Client: The target is an archaeal HTH cro/C1-type domain-containing protein: MQMLCEKLAKFSIPAVRIAVSDTLYGNYKFSQETIASKLGVAQPAVYKYLRGKYSERVSMVTNFIKSNGIHEPIAKAIISGSDTLKVQEMIERLASSRKVSAYCNSLIKSGK
The starting minibinder is: VPPPPPPPLSAAADELLRRAIESGDPQYMADYLRAQEPDIFPDYEPDEEDLRYFRRYLRRAAQ

This is the structural model for those sequences.
């Protein structure tokens, strides 16, 4: 039970961060520097998020998040000027949400 | 089911980033990524495209 929660955070938090980066860069034309500042990471981390070479499981969770628009409130918060702490809190909340957790559980059960 | 823990503070990642900027060595950027995002980049080794990007970034960051 506790290990499952740790496994969910292992995939879902980075997947939300990637999905937000993709939207800000592709749809709202934010620079990688601005995205990095808003997420509290170094710019090369955003470069790697956008390059798309992550694990299969992270890729699947990211695609689920993007297909369901789960990351959109975070993108809107960043556009509205929310600080990094608020953004991180939103990432954690959405990553642990019922919908995301259920999807991640289904991947773990299927051996992916 | 308890909520997932917050992402760890990245003190080790911050130190690696500082070393990368001070030295200009792109391998410290690879180390930073492994420390900051271990689950996105399992067994990460930078390819030549990554190394070119990191070197370019580090040159700008040193200005």

Consultant: Every structure and binding outcome here is computed, not measured.

Client: In round one, if the binder takes Y to L at position 32 and D to Q at position 50, does binding stay the same?

Consultant: No, it is predicted to fall sharply, and no reliable complex emerges. In the parent, the best design so far, Y32 hydrogen-bonds to the target's A42 backbone, while D50 bonds to target Y47 and forms salt bridges with K48 and R51. Leucine lacks the hydroxyl and glutamine the charge; either loss could matter.

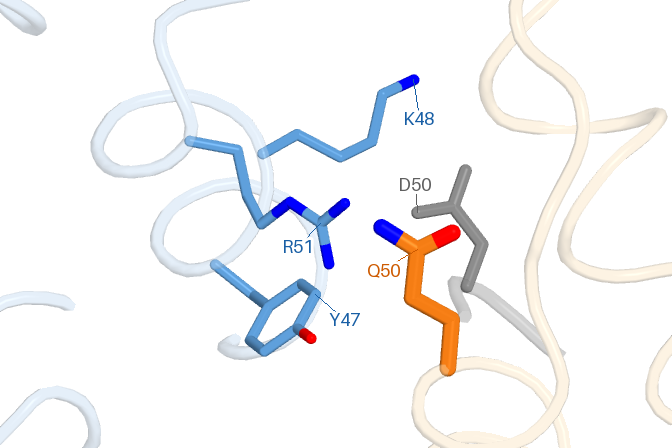
D to Q at position 50, old side chain gray and new orange, with target Y47, K48 and R51 in blue. The close-ups each come from a single predicted structure, whose polar contacts are dashed; the text counts only contacts that most of the models share.

Client: What do Y to D at position 53 and Y to E at position 57 do to engagement?

Consultant: Weaker engagement is predicted. Both tyrosines lie against target P44. Their acidic replacements reach target R51 and Q32 instead, and the binder shifts, losing contacts with target A42. The new salt bridge to R51 apparently cannot replace the rings' packing.

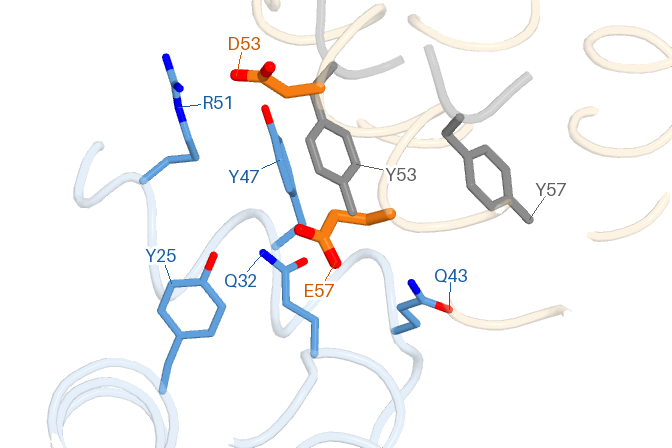
Y to D at position 53 and Y to E at position 57 near target Q32 and R51, with the parent overlaid on the new pose.

Client: Are Q to F at position 36 and Y to M at position 57 beneficial, detrimental or neutral?

Consultant: Neutral in the predictions, so the parent stays. Binder Q36 only grazes target V41, and phenylalanine finds no lasting partner. Methionine preserves tyrosine's packing against target Q43 and P44, suggesting a long nonpolar chain can serve there.

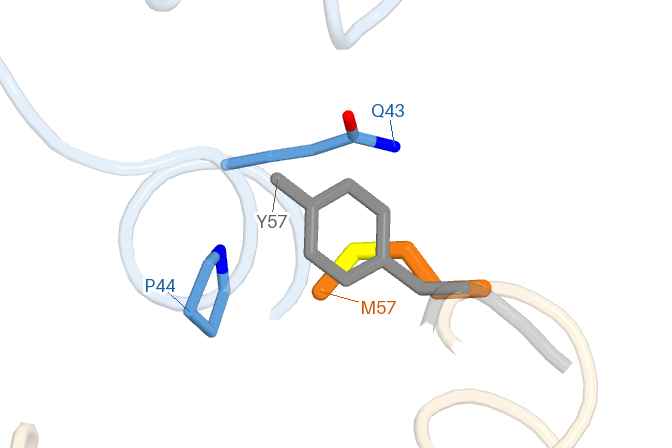
Y to M at position 57, with target Q43 and P44.

Client: With only P to L at position 4 and Y to H at position 57, is binding unchanged?

Consultant: No, it is expected to decrease. Position 4 has no stable contact either way. Histidine still meets target Q43 and P44, but binder L17 and Y32 leave target A42. Perhaps the smaller, more polar ring seats the binder less well.

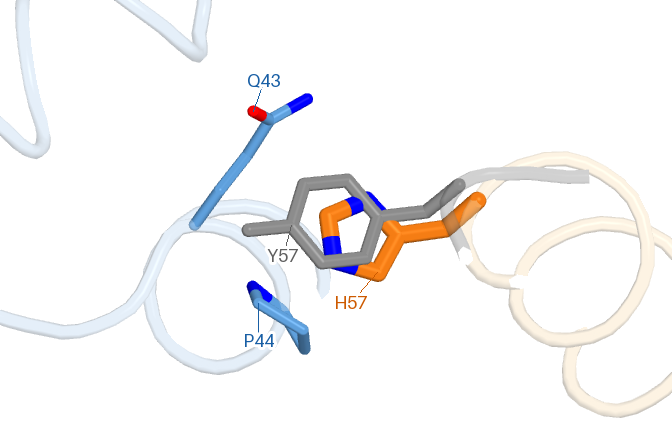
Y to H at position 57, with target Q43 and P44.

Client: What follows from Y to I at position 57 and R to K at position 60?

Consultant: Weaker predicted engagement, with no dependable placement. The parent's Y57 covers target Q43 and P44, whereas its R60 merely brushes Q43. Short, branched isoleucine may fit poorly, though neither substitution is tested alone.

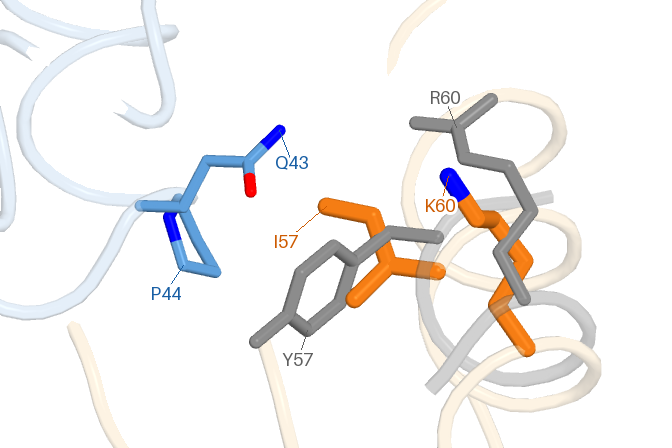
Y to I at position 57 and R to K at position 60, with target Q43 and P44.

Client: How would you label D to E at position 39 with E to Y at position 49?

Consultant: Neutral, as modelled. Salt bridges to target K10 and R51 disappear, but packing against both persists, and binder E39 adds target F11. Those two charge pairs seem dispensable.

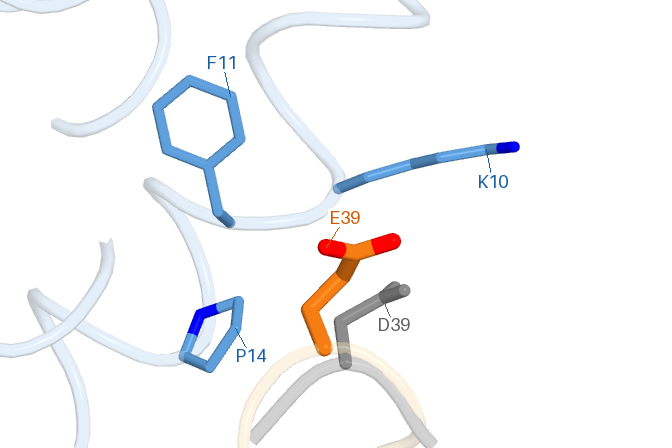
D to E at position 39, with target K10, F11 and P14.

Client: If P to K at position 7 is the only difference, does binding stay the same?

Consultant: Yes, it is predicted to stay about level. Neither side chain in this binder loop holds on to the target.

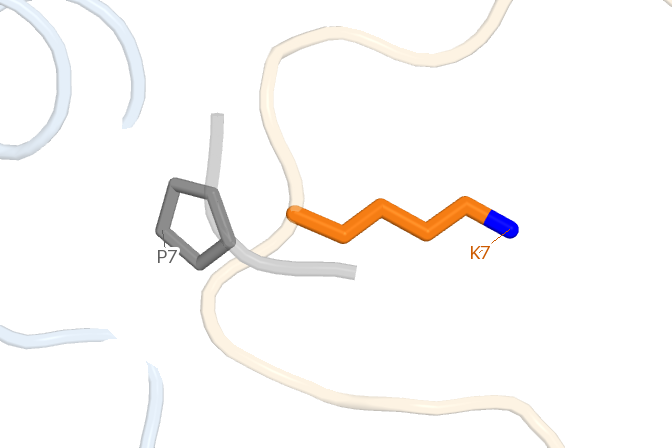
P to K at position 7, with the parent overlaid on the new pose and no target residue nearby.

Client: What do you expect from G replacing the ring, Y to G at position 57?

Consultant: Weaker engagement is expected, and the binder has no convincing position. Glycine removes the side chain resting on target Q43 and P44, and its flexibility may also loosen the binder's third helix.

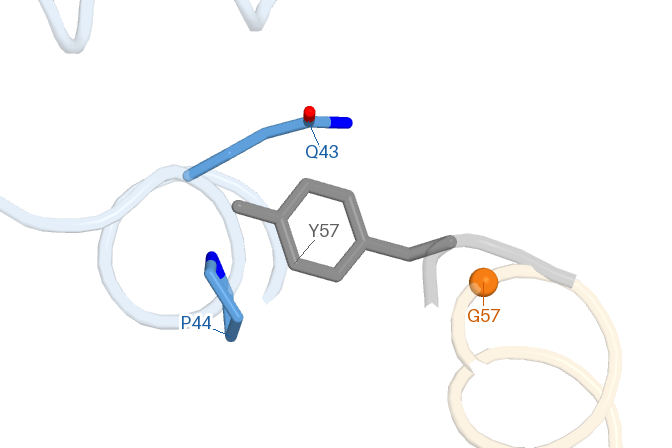
Y to G at position 57, with target Q43 and P44.

Client: Which label fits E to T at position 37 with F to Y at position 41?

Consultant: Neutral, by prediction. Threonine still touches target Y49 but gives up the hydrogen bond to it and the salt bridge to target R17. The new tyrosine bonds to the target's K48 backbone, possibly compensating.

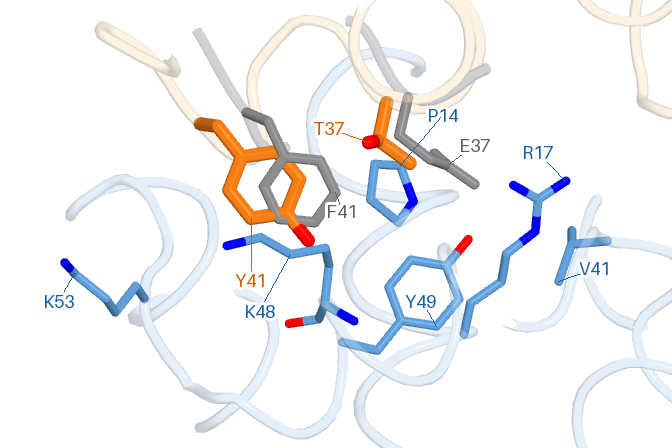
E to T at position 37 and F to Y at position 41, with target R17, K48 and Y49.

Client: Does M to V at position 29 alone leave binding unchanged?

Consultant: No, predicted binding increases, and this becomes the parent. Both side chains meet target P44 from the second helix. Compact valine may fit more neatly, but the contacts don't explain the gain: binder D50 and Y53 actually lose some packing.

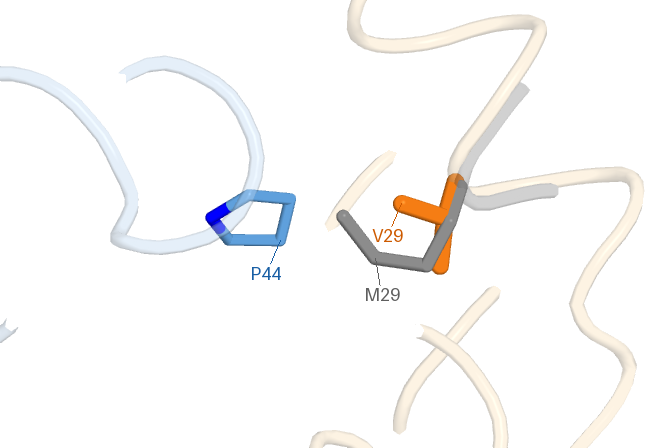
M to V at position 29, with target P44.

Client: How does Y to E at position 32 affect engagement?

Consultant: It is predicted to be far weaker. Tyrosine packs against target A42 and bonds to its backbone, while glutamate makes no lasting contact. A charge probably suits this small nonpolar patch poorly.

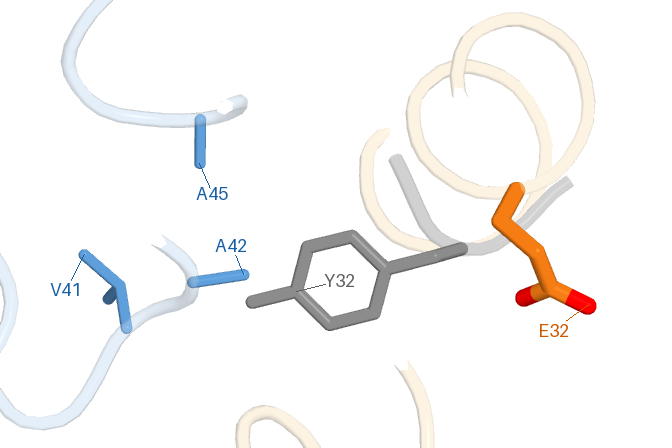
Y to E at position 32, with target V41, A42 and A45.

Client: Is Q to G at position 36 with F to R at position 54 beneficial, detrimental or neutral?

Consultant: Strongly detrimental in the predictions, leaving no trustworthy complex. Arginine puts a charge where phenylalanine lies against target P44 and Y47. Binder Q36 hardly contacts the target, but glycine could destabilize its helix, so either may contribute.

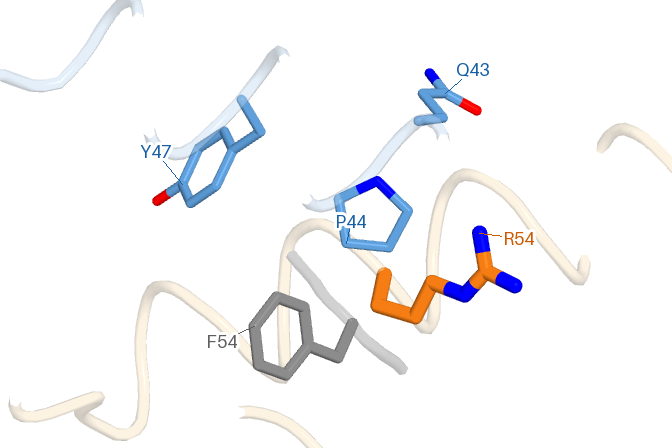
F to R at position 54, with target Q43, P44 and Y47.

Client: With V to N at position 1 and L to I at position 33, is binding the same?

Consultant: No, computed binding increases, and both carry forward. Position 1 has no steady partner before or after. Position 33 keeps target K48 and trades A45 for P44, while binder F41 gains target Y49 and Y54. That packing may outweigh binder D50's lost salt bridge to K48, though neither substitution is isolated.

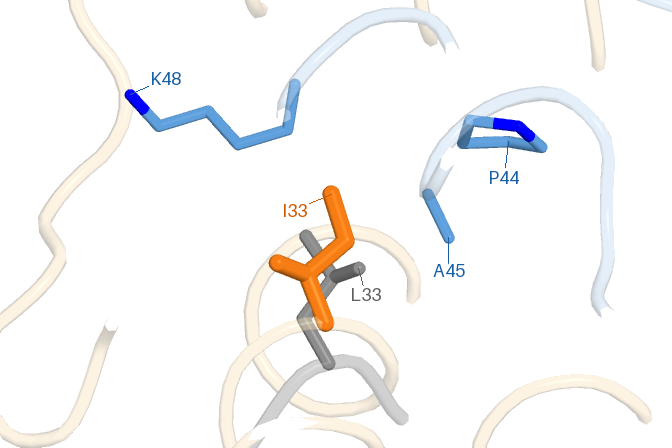
L to I at position 33, with target P44, A45 and K48.

Client: What is the consequence of I to L at position 33 and Y to W at position 57?

Consultant: Weaker modelled engagement. Leucine returns from target P44 to A45, and binder F41 loses target Y49 and Y54. Tryptophan retains tyrosine's partners, hinting that the reversal matters more.

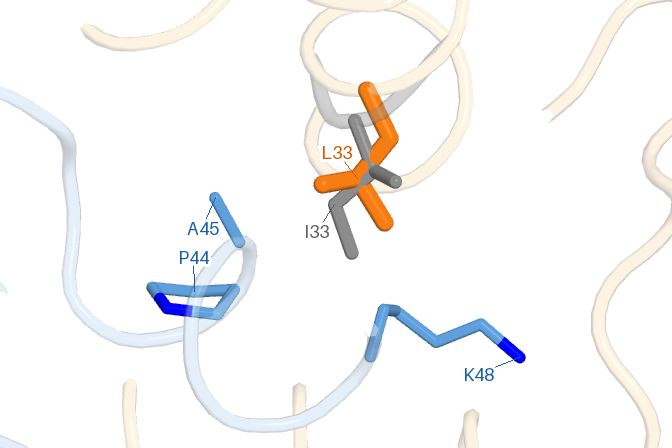
I to L at position 33, with target P44, A45 and K48.

Client: How would you label I to V at position 40 with Y to W at position 57?

Consultant: Beneficial, as predicted, and both join the parent. Valine keeps target P14 and V58 and adds a backbone-to-backbone hydrogen bond with S55. Its loop neighbours gain target F11, K53 and S55, so the smaller residue may let the loop settle closer. Tryptophan still covers target Q43 and P44, while binder Y32 loses its hydrogen bond. The credit belongs to the pair.

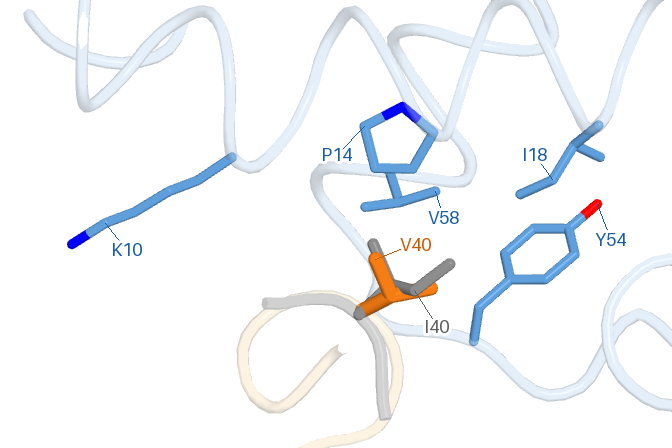
I to V at position 40, with target P14, Y54 and V58.

Client: With only E to Q at position 49, does binding remain the same?

Consultant: Yes, roughly, in the predictions, so the parent keeps glutamate. Glutamine loses the salt bridge to target R51 but still leans against it, which apparently suffices.

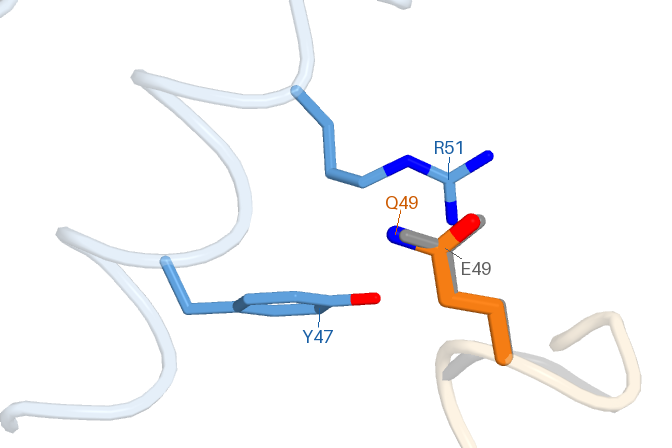
E to Q at position 49, with target Y47 and R51.

Client: What do E to R at position 37 and E to Q at position 49 do together?

Consultant: Much weaker engagement is predicted. Position 37 abandons target Y49 for a salt bridge with E92, and binder V40 loses target S55 and V58. Since the glutamine alone is neutral, arginine is the likely cause, perhaps by displacing the loop.

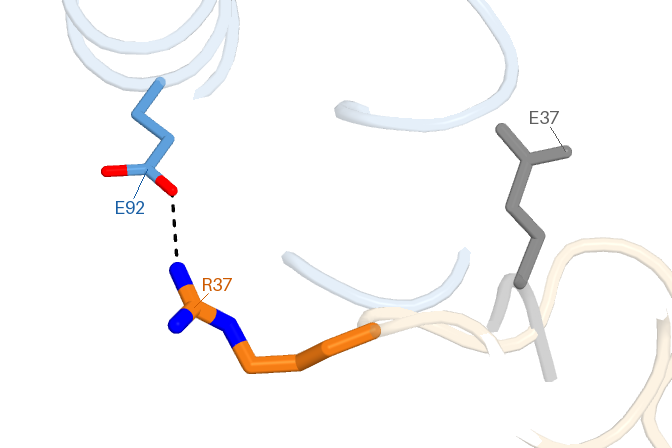
E to R at position 37 with target E92, the parent overlaid on the new pose.

Client: Which label suits P to A at position 4 with F to M at position 41?

Consultant: Strongly detrimental, as modelled. Position 4 still lacks a stable partner. Phenylalanine spans target K48, Y49, K53 and Y54, whereas methionine retains only K48 and Y54, suggesting this site needs a broad ring.

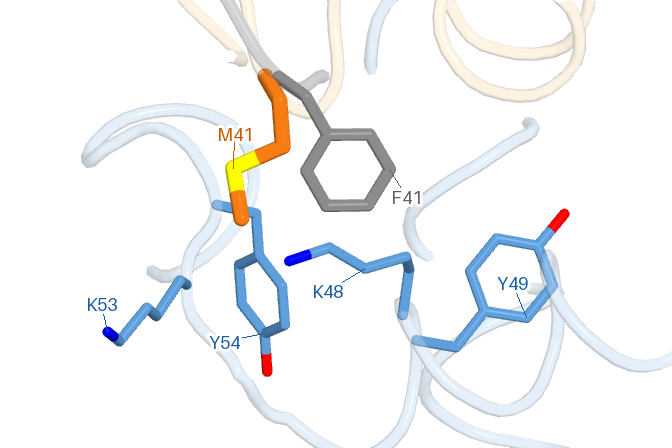
F to M at position 41, with target K48, Y49, K53 and Y54.

Client: Given Y to K at position 53 and F to H at position 54, is binding unchanged?

Consultant: No, it is predicted to drop steeply. Both still touch target Y47, but position 53 loses hydrogen bonds to target Q32 and Q43, and position 54 loses target P44. Lysine may also be unwelcome beside this positively charged surface.

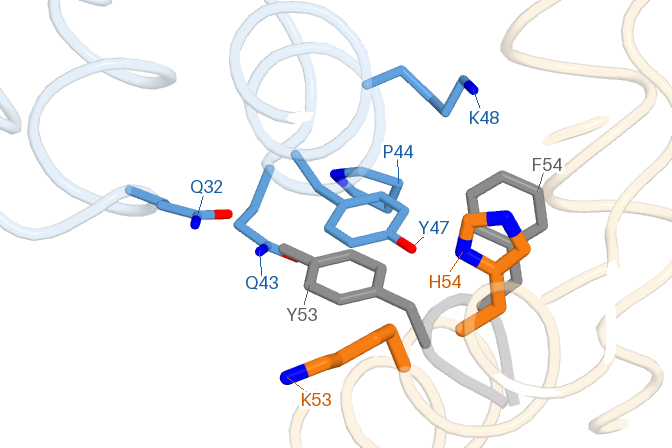
Y to K at position 53 and F to H at position 54, with target Q32, Q43, P44 and Y47.

Client: Which design is best overall?

Consultant: The round fifteen design, predicted to bind far better than the start. It carries N1, V29, I33, V40 and W57: NPPPPPPPLSAAADELLRRAIESGDPQYVADYIRAQEPDVFPDYEPDEEDLRYFRRWLRRAAQ

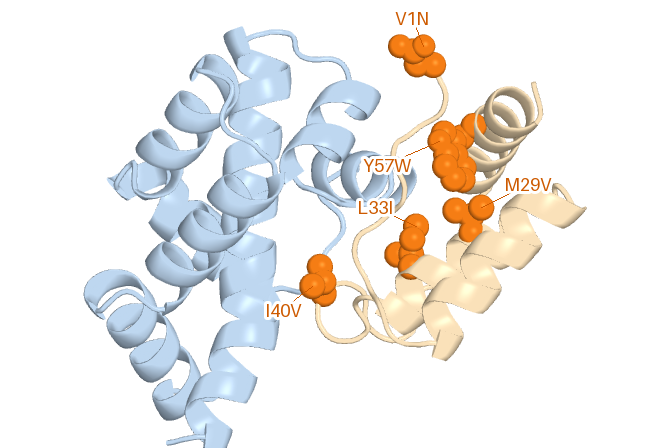
The final complex, target pale blue and binder pale orange, with side chains that differ from the start as orange spheres.

Client: What does this target want from a binder?

Consultant: The predictions favor nonpolar cover over the target's A42, P44 and Y47, supplied by branched V29 and I33 and aromatic Y32, Y53, F54 and W57. In the binder's loop, they favor compact V40 beside target S55 and a ring at position 41. Acidic binder D47 and D50 complement target K48, R51 and K53, although the charge at binder position 49 appears optional.

They disfavor charged replacements for the helical aromatics, glycine at position 57, arginine at 37 and methionine at 41. Many of these preferences come from paired substitutions, so the overall pattern is firmer than any single assignment.